User: The target is a bacterial DUF1616 domain-containing protein, possibly just one domain of it.

Target sequence: MGILNEDKKAEDYPTRAAVNDTISFYVTVGNHLKRDLSFQVQVKRGNKDTKLAPDVPTNGSLDFIVGNFTISNREDWISQKLNISFSQIGENQIIITELWQIKNNIPEFYTKLWVRLNITN

Starting nanobody, numbered sequentially like the target: QVQLVESGGGLVQAGGSLRLSCAASGYTSGTYYMGWYRQAPGKERELVAGINVDVGLTYYADSVKGRFTISRDNAKNTVYLQMNSLKPEDTAVYYCAAQQLRKDLIRYWGQGTQVTVSS

The predicted pose of the binder on its target:
């Protein structure tokens, strides 16, 4: 799993944005499980109080879900352009991407990535 | 192209119930999720309940699990949010949204309906 900036690079993520400005990004998923991978991506907002403990979903505020998708072994997937904005000023705001596997029509948390930024006027 | 019309908001006492409705019309081809969002003053907009329109898979925010139920009438392109055991912290503007998957992820929004839960 990866997060790409609006230029589709895994670098130079925005460190600040204005209130209500659109932040564009992409999510990538590679399947190396030697079987089909069915999944969804959950996009959340976090802040300074958000728990980012390993191996568990965050308590961030869910904004949208992308999926469900199925990719074959050794396939890579890149999302459509995803947009998120923040309506509240604050330091240590977080864009969170969570990968959830779909097993028997049930989403199961797999992993997460995140990007921190400050939201200003 | 997609038009969403919400109804069912209002004022209710804590512990009470409300049922929100969202009727979708216009060009709805390609819609794969419908959901209810809420935004309270000073907070970020959040998805509280969603439904995958193809397979009926539902999603709930932790804060509403067990109290809110999303359902869909396939024949009418209408989603409902049954809100039970309402709390003052559920006070917000509630928005219906429909998601389409094109070149970009596209969300269509209703105008919003106010839900106020008095203590």
């Amino acid at each position: 799993m990866g997060i790409l900036n609006e230029d589709k690079k895994a670098e130079d993520y925005p460190t600040r944005a204005a209130v209500n400005d659109t932040i564009s990004f992409y999510v990538t998923v590679g399947n190396h499980l030697k079987r089909d991978l069915s999944f969804q991506v959950q996009v959340k907002r976090g802040n300074k109080d958000t728990k980012l403990a390993p191996d568990v979903p965050t308590n961030g505020s869910l904004d949208f879900i992308v999926g469900n998708f199925t990719i074959s072994n050794r396939e890579d997937w890149i999302s459509q352009k995803l947009n998120i904005s923040f309506s509240q000023i604050g330091e240590n705001q977080i864009i969170i991407t969570e990968l959830w596997q779909i097993k028997n029509n049930i989403p199961e948390f797999y992993t997460k990535l995140w990007v921190r930024l400050n939201i200003t006027n | 192209q997609v038009q969403l019309v919400e109804s069912g908001g209002g004022l209710v006492q804590a512990g009470g119930s409300l049922r929100l409705s969202c009727a979708a019309s216009g060009y709805t081809s390609g819609t794969y999720y419908m959901g209810w969002y809420r935004q309270a003053p000073g907070k970020e907009r959040e998805l509280v309940a969603g439904i995958n329109v193809d397979v009926g898979l539902t999603y709930y925010a932790d804060s509403v699990k067990g109290r809110f139920t999303i359902s869909r009438d396939n024949a009418k392109n209408t989603v409902y949010l049954q809100m039970n055991s309402l709390k003052p912290e559920d006070t917000a503007v509630y928005y219906c949204a429909a998601q389409q998957l094109r070149k970009d992820l596209i969300r269509y929004w209703g105008q919003g309906t106010q839900v106020t839960v008095s203590s």

Expert: Every structure and binding outcome here comes from computation, not measurement.

User: Weaker or stronger: the binder with V55->T in CDR2?

Expert: Stronger, by prediction, so it becomes the running best. V55 only grazes the target's N105, while threonine grazes both N105 and N68. A hydroxyl on a similarly sized side chain may suit these polar neighbours, though such light contacts explain little.

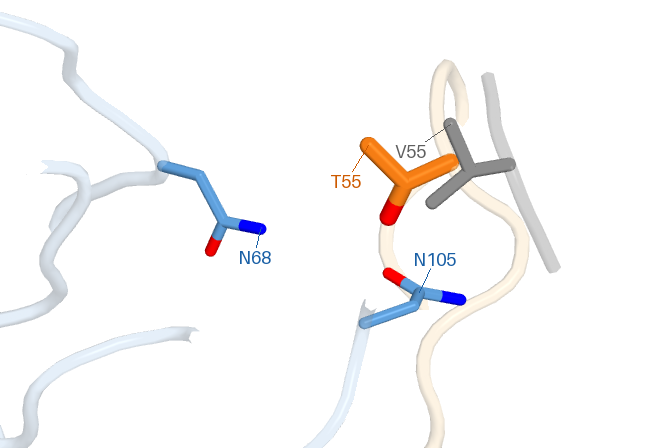
V55->T beside target N68 and N105, with the old side chain gray, the new one orange and target residues blue. These views use one predicted model apiece and draw its polar contacts as dashes; the discussion ignores those that don't recur across predictions.

User: True or false: the Q99->D variant, in CDR3, would outperform the running best.

Expert: False, it is predicted to underperform badly. Q99 hydrogen-bonds to the backbone of the target's I65, and with aspartate no reliable complex emerges. The likely trouble is a negative charge placed near the hydrophobic F64 and I65.

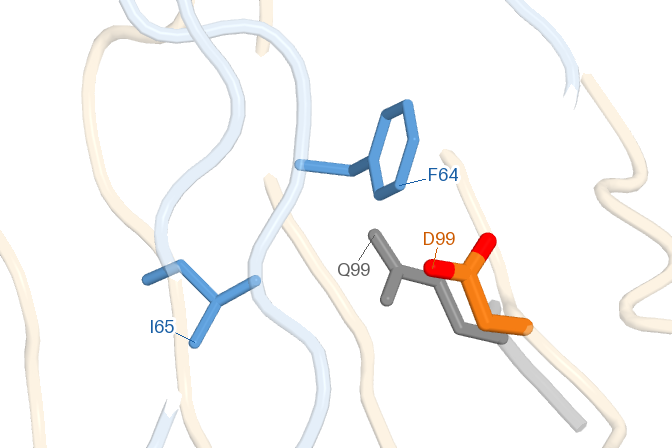
Q99->D with target F64 and I65.

User: Give me a call on Y33->R in CDR1: keep, cut, or indifferent?

Expert: Cut; predicted binding worsens sharply. Y33 rests against the target's I65, whereas the arginine design finds no convincing placement. A flexible, charged side chain is probably a poor substitute for an aromatic ring covering isoleucine.

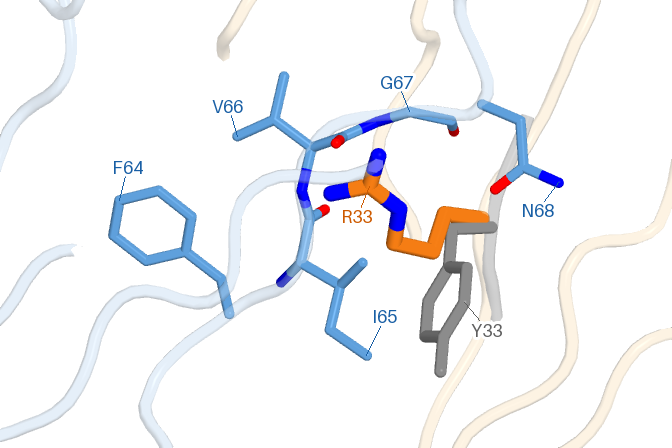
Y33->R, laid onto the earlier design's pose, with target F64 through N68.

User: Does L57->A in CDR2 make the binder weaker or stronger?

Expert: Weaker, in the prediction. L57 packs against the target's N105 and P107, and alanine keeps no consistent contact, presumably because it is too short. Elsewhere, the binder's R102 gains a backbone hydrogen bond to target Q80, but its Y32 loses contact with target G67.

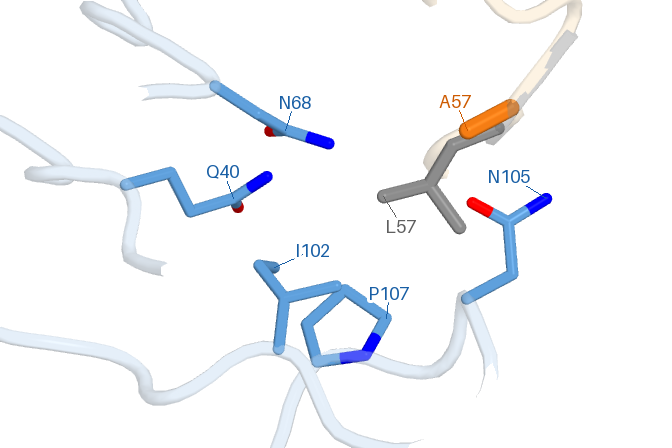
L57->A with target Q40, N68, I102, N105 and P107.

User: True or false: N52->L, also in CDR2, would beat the running best.

Expert: False, it is expected to fall far behind. N52 hydrogen-bonds to the backbone of the target's G67. Leucine is similar in size, but its side chain cannot make that bond, which may be why this design has no dependable pose.

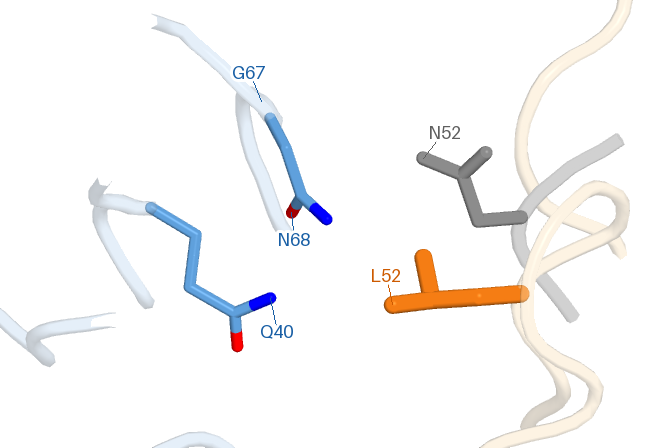
N52->L with target Q40, G67 and N68.

User: Keep, cut, or indifferent on L105->Q in CDR3?

Expert: Cut; modelled binding worsens. L105 lies against the target's F64, V66 and L82, and makes a backbone-to-backbone hydrogen bond with K81. Glutamine retains most of this and adds a hydrogen bond to the backbone of N83, but loses V66. The extra bond apparently does not repay putting a polar group on a hydrophobic patch.

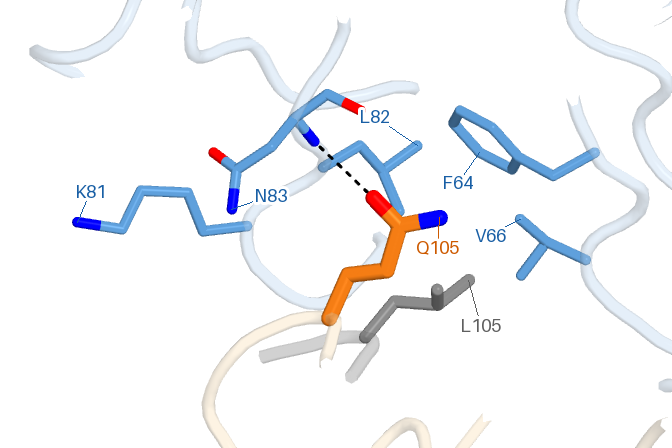
L105->Q with target F64, V66, K81, L82 and N83.

User: Weaker or stronger with R102->Y in CDR3?

Expert: Weaker, as computed. R102 only brushes the target's Q80, and tyrosine has no lasting contact at all. The binder's L105 also loses its backbone bond with target K81, so the cost may come indirectly, through the shape of the loop.

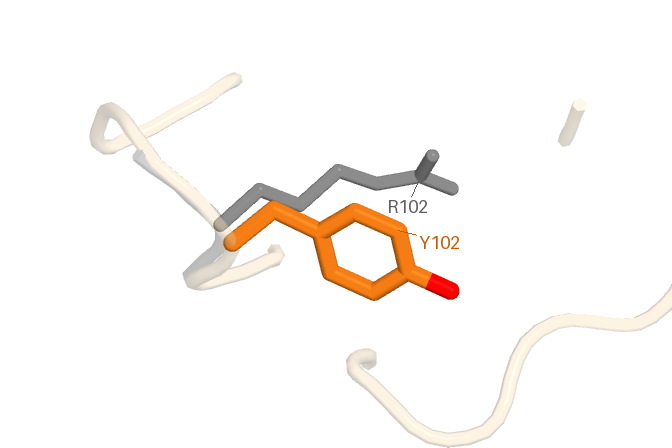
Close-up of R102->Y, with no target residue near enough to draw.

User: True or false: the L57->H variant would outperform the running best.

Expert: False, it is predicted to do much worse. Leucine's packing against the target's N105 and P107 gives way to a complex that cannot be modelled reliably. Histidine's flat, polar ring may fit poorly where a branched hydrocarbon meets proline.

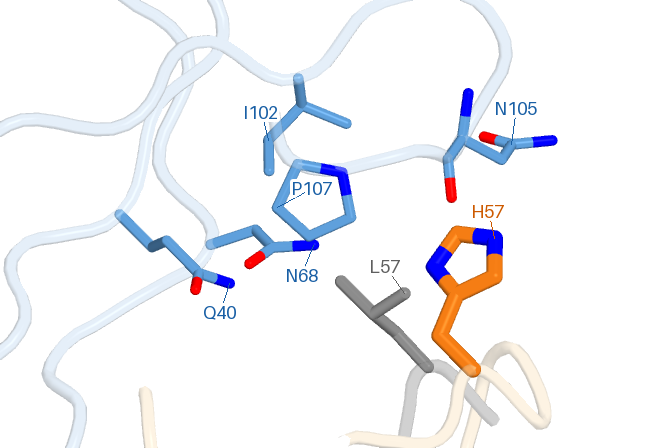
L57->H with target Q40, N68, I102, N105 and P107.

User: What is your call on R107->S in CDR3?

Expert: Cut; predicted binding drops steeply. R107 forms a salt bridge with the target's D63, hydrogen-bonds to that residue's backbone and leans on F64. Serine has neither the charge nor the reach for this, which plausibly explains why no clear binding mode remains.

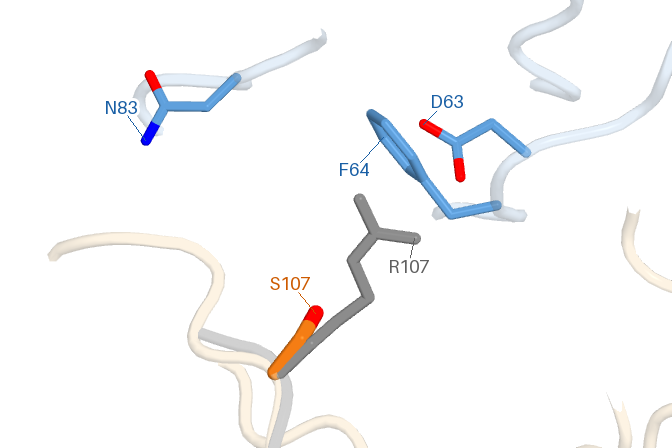
R107->S with target D63, F64 and N83.

User: Weaker or stronger: the binder with L101->F in CDR3?

Expert: Weaker, according to the prediction. L101 packs against the target's F69 and Q80, and phenylalanine keeps both while adding V66. The contacts do not explain the decline, but they show that touching more residues need not improve a design.

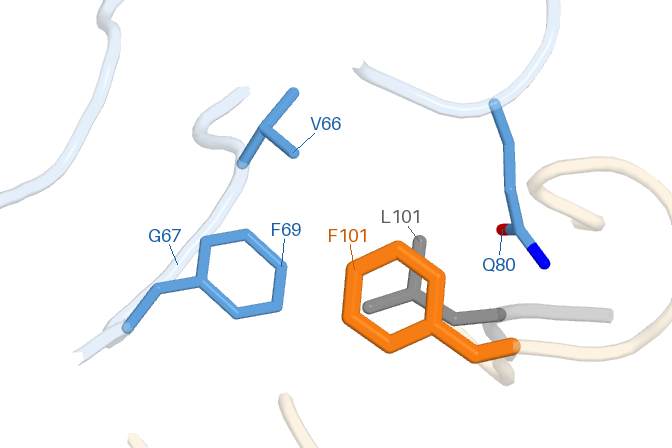
L101->F with target V66, G67, F69 and Q80.

User: True or false: N52->Y would improve on the running best.

Expert: False, it is expected to underperform by a wide margin. In place of asparagine's hydrogen bond to the backbone of target G67, there is again no trustworthy pose. Tyrosine can hydrogen-bond, but its hydroxyl sits much farther out. Together with leucine, this suggests the position needs a short polar side chain.

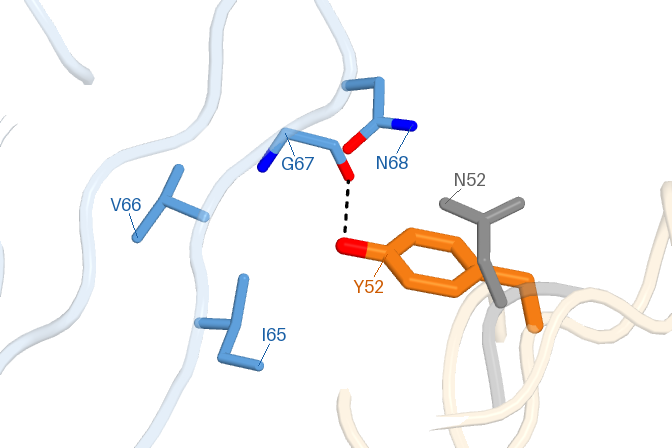
N52->Y with target I65 through N68.

User: Give me a call on R102->S: keep, cut, or indifferent?

Expert: Cut; computed binding worsens. Serine skims the target's Q80 just as arginine does, but other contacts go. The binder's Y32 loses its hydrogen bond to the backbone of target I65 and its packing on G67, and the binder's L101 leaves target F69. Both replacements for R102 disturb other residues, so arginine may help hold the loops in position.

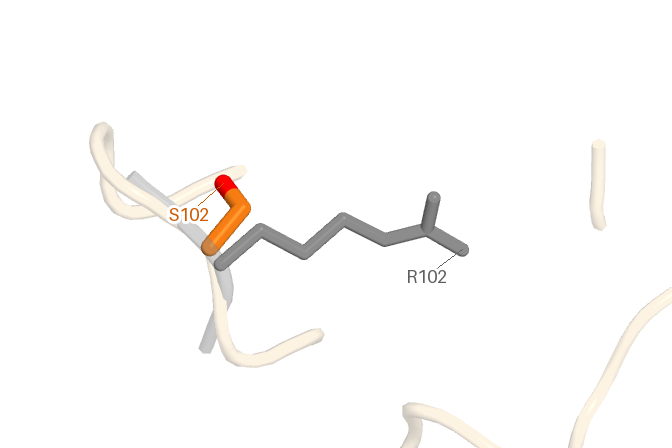
Close-up of R102->S, where no target residue lies close enough to show.

User: Is the binder weaker or stronger with L105->I?

Expert: Weaker, in the model. Isoleucine keeps only the target's V66, giving up F64, L82 and the backbone bond with K81. The binder's R102 and K103 gain backbone hydrogen bonds to target Q80, while its Y32 comes away from G67. Isoleucine branches closer to the backbone than leucine, so shape seems to matter here as well as hydrophobicity.

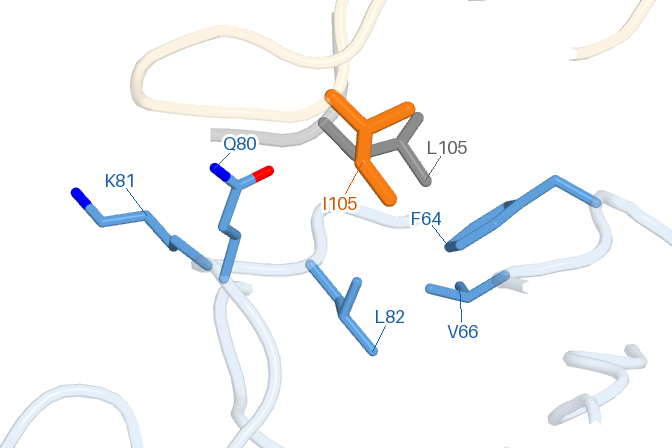
L105->I with target F64, V66, Q80, K81 and L82.

User: True or false: the D104->S variant, in CDR3, would outperform the running best.

Expert: True, it is predicted to outperform it, and becomes the running best, with T55 retained. Both side chains pack against the target's K81, and aspartate shows no salt bridge there, so its charge may be dispensable. The binder's framework E46 also gains a hydrogen bond to target S61, though how the mutation brings that about is unclear.

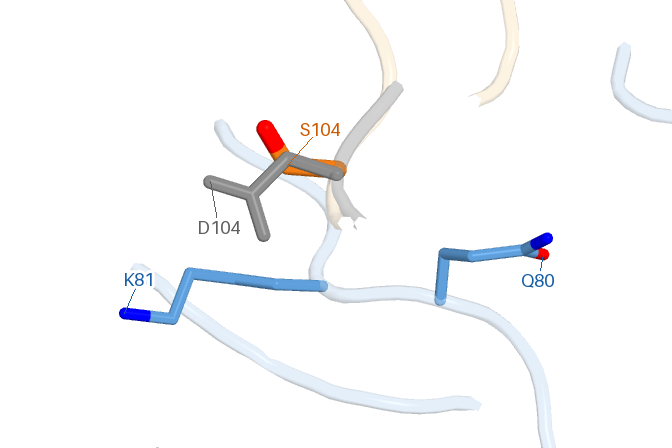
D104->S with target Q80 and K81.

User: Keep, cut, or indifferent on L57->Y?

Expert: Cut; predicted binding is far worse. Leucine contacts the target's N105 and P107, while tyrosine holds only P107. That loss alone hardly accounts for so large a drop. With alanine and histidine also behind, the site appears to prefer a medium aliphatic side chain, and to tolerate rings even less than shortening.

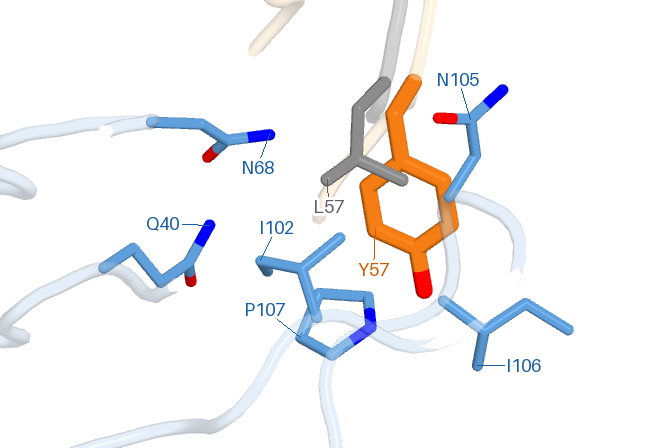
L57->Y with target Q40, N68, I102, N105, I106 and P107.

User: Weaker or stronger: the binder with R107->L?

Expert: Much weaker, by prediction. Arginine engages the target's D63 and F64, and the leucine design settles into no credible complex. Leucine could in principle pack against phenylalanine but, like serine, cannot form a salt bridge. That points to the pairing with D63 as a key interaction.

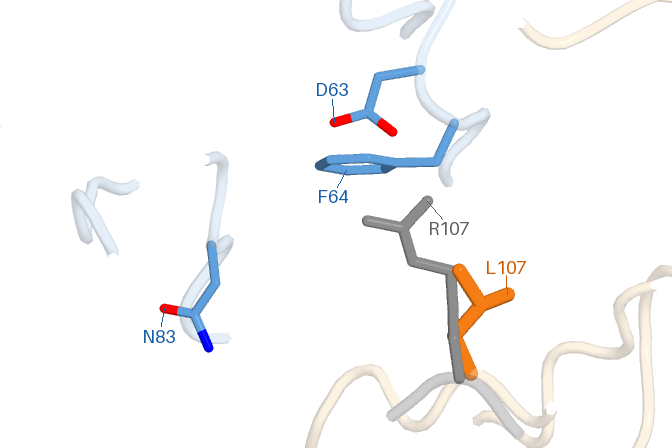
R107->L with target D63, F64 and N83.

User: True or false: S104->P would beat the running best.

Expert: False, it is expected to underperform. Proline sits against the target's K81 as serine does, but the binder's neighbouring L105 loses contact with target F64. Proline restricts the backbone, and may tilt that leucine away from part of its hydrophobic patch.

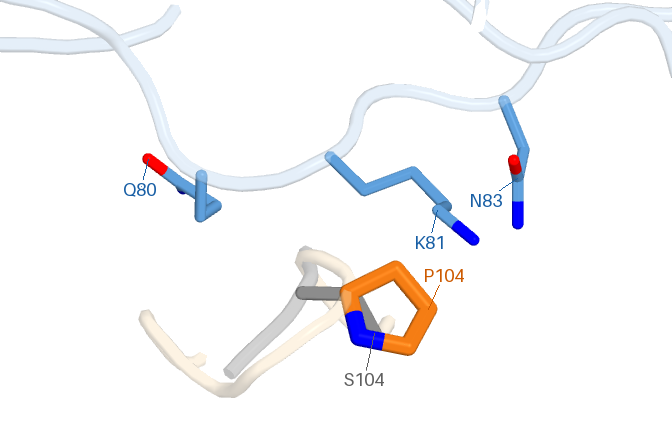
S104->P with target Q80, K81 and N83.

User: Give me a call on Q99->L: keep, cut, or indifferent?

Expert: Keep; predicted binding improves, making this the running best. Glutamine's hydrogen bond to the backbone of target I65 disappears, and leucine only lightly meets F64 and I65. The binder's Y32 now packs against target V66, and its L105 gains packing and a backbone hydrogen bond with N83, although its R107 loses the bond to D63's backbone.

A nonpolar residue may let the neighbouring side chains settle better on this hydrophobic stretch. It also suggests that aspartate's problem at 99 is its charge more than any missing hydrogen bond.

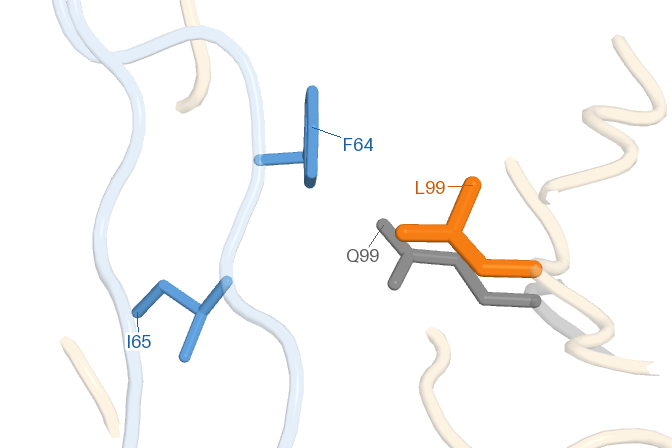
Q99->L with target F64 and I65.

User: Which design is best overall?

Expert: The one carrying V55->T, D104->S and Q99->L. It is predicted to bind far better than the starting nanobody, and its interface is modelled with confidence.

Final sequence: QVQLVESGGGLVQAGGSLRLSCAASGYTSGTYYMGWYRQAPGKERELVAGINVDTGLTYYADSVKGRFTISRDNAKNTVYLQMNSLKPEDTAVYYCAALQLRKSLIRYWGQGTQVTVSS

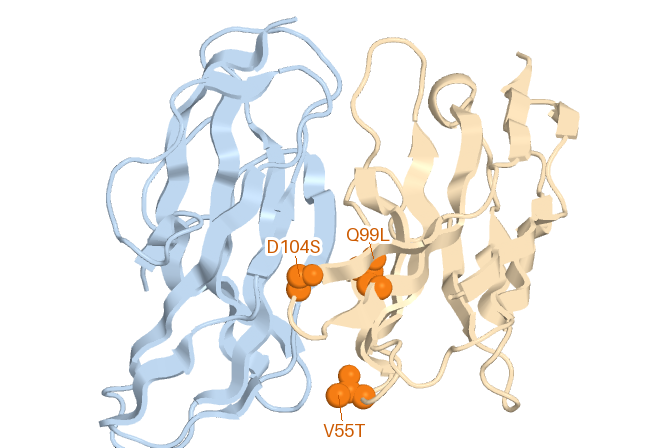
The whole final complex, with the target pale blue, the binder pale orange and side chains that differ from the start as orange spheres.

User: What does this target want from a binder?

Expert: The predictions favor covering the target's strand from L62 to V66 with hydrophobic side chains while hydrogen-bonding to its backbone. The binder's Y33, L47 and Y59 gather around target I65, and its Y32 and Y37 bond to the backbones of I65 and D63. On the framework, E44 forms a salt bridge with target R45. Of these binder positions only 33 is tested, and it prefers the aromatic ring to arginine.

In CDR3, the predictions favor arginine at 107 for target D63, leucine at 105 for F64 and L82, and leucine at 101 for F69. Position 99 does best with leucine, 104 with a small, neutral serine, and 102 with arginine despite its scant direct contact. In CDR2, they favor asparagine at 52 for the backbone of target G67, threonine at 55, and leucine at 57 against target N105 and P107.

The largest predicted losses come from introducing charge at 33 or 99, rings at 57, or replacing N52 or R107. Smaller ones argue against shortening 57, enlarging 101, replacing R102, proline at 104, and polar or beta-branched residues at 105. All three gains come from positions with modest direct contact, while the main anchors stay in place.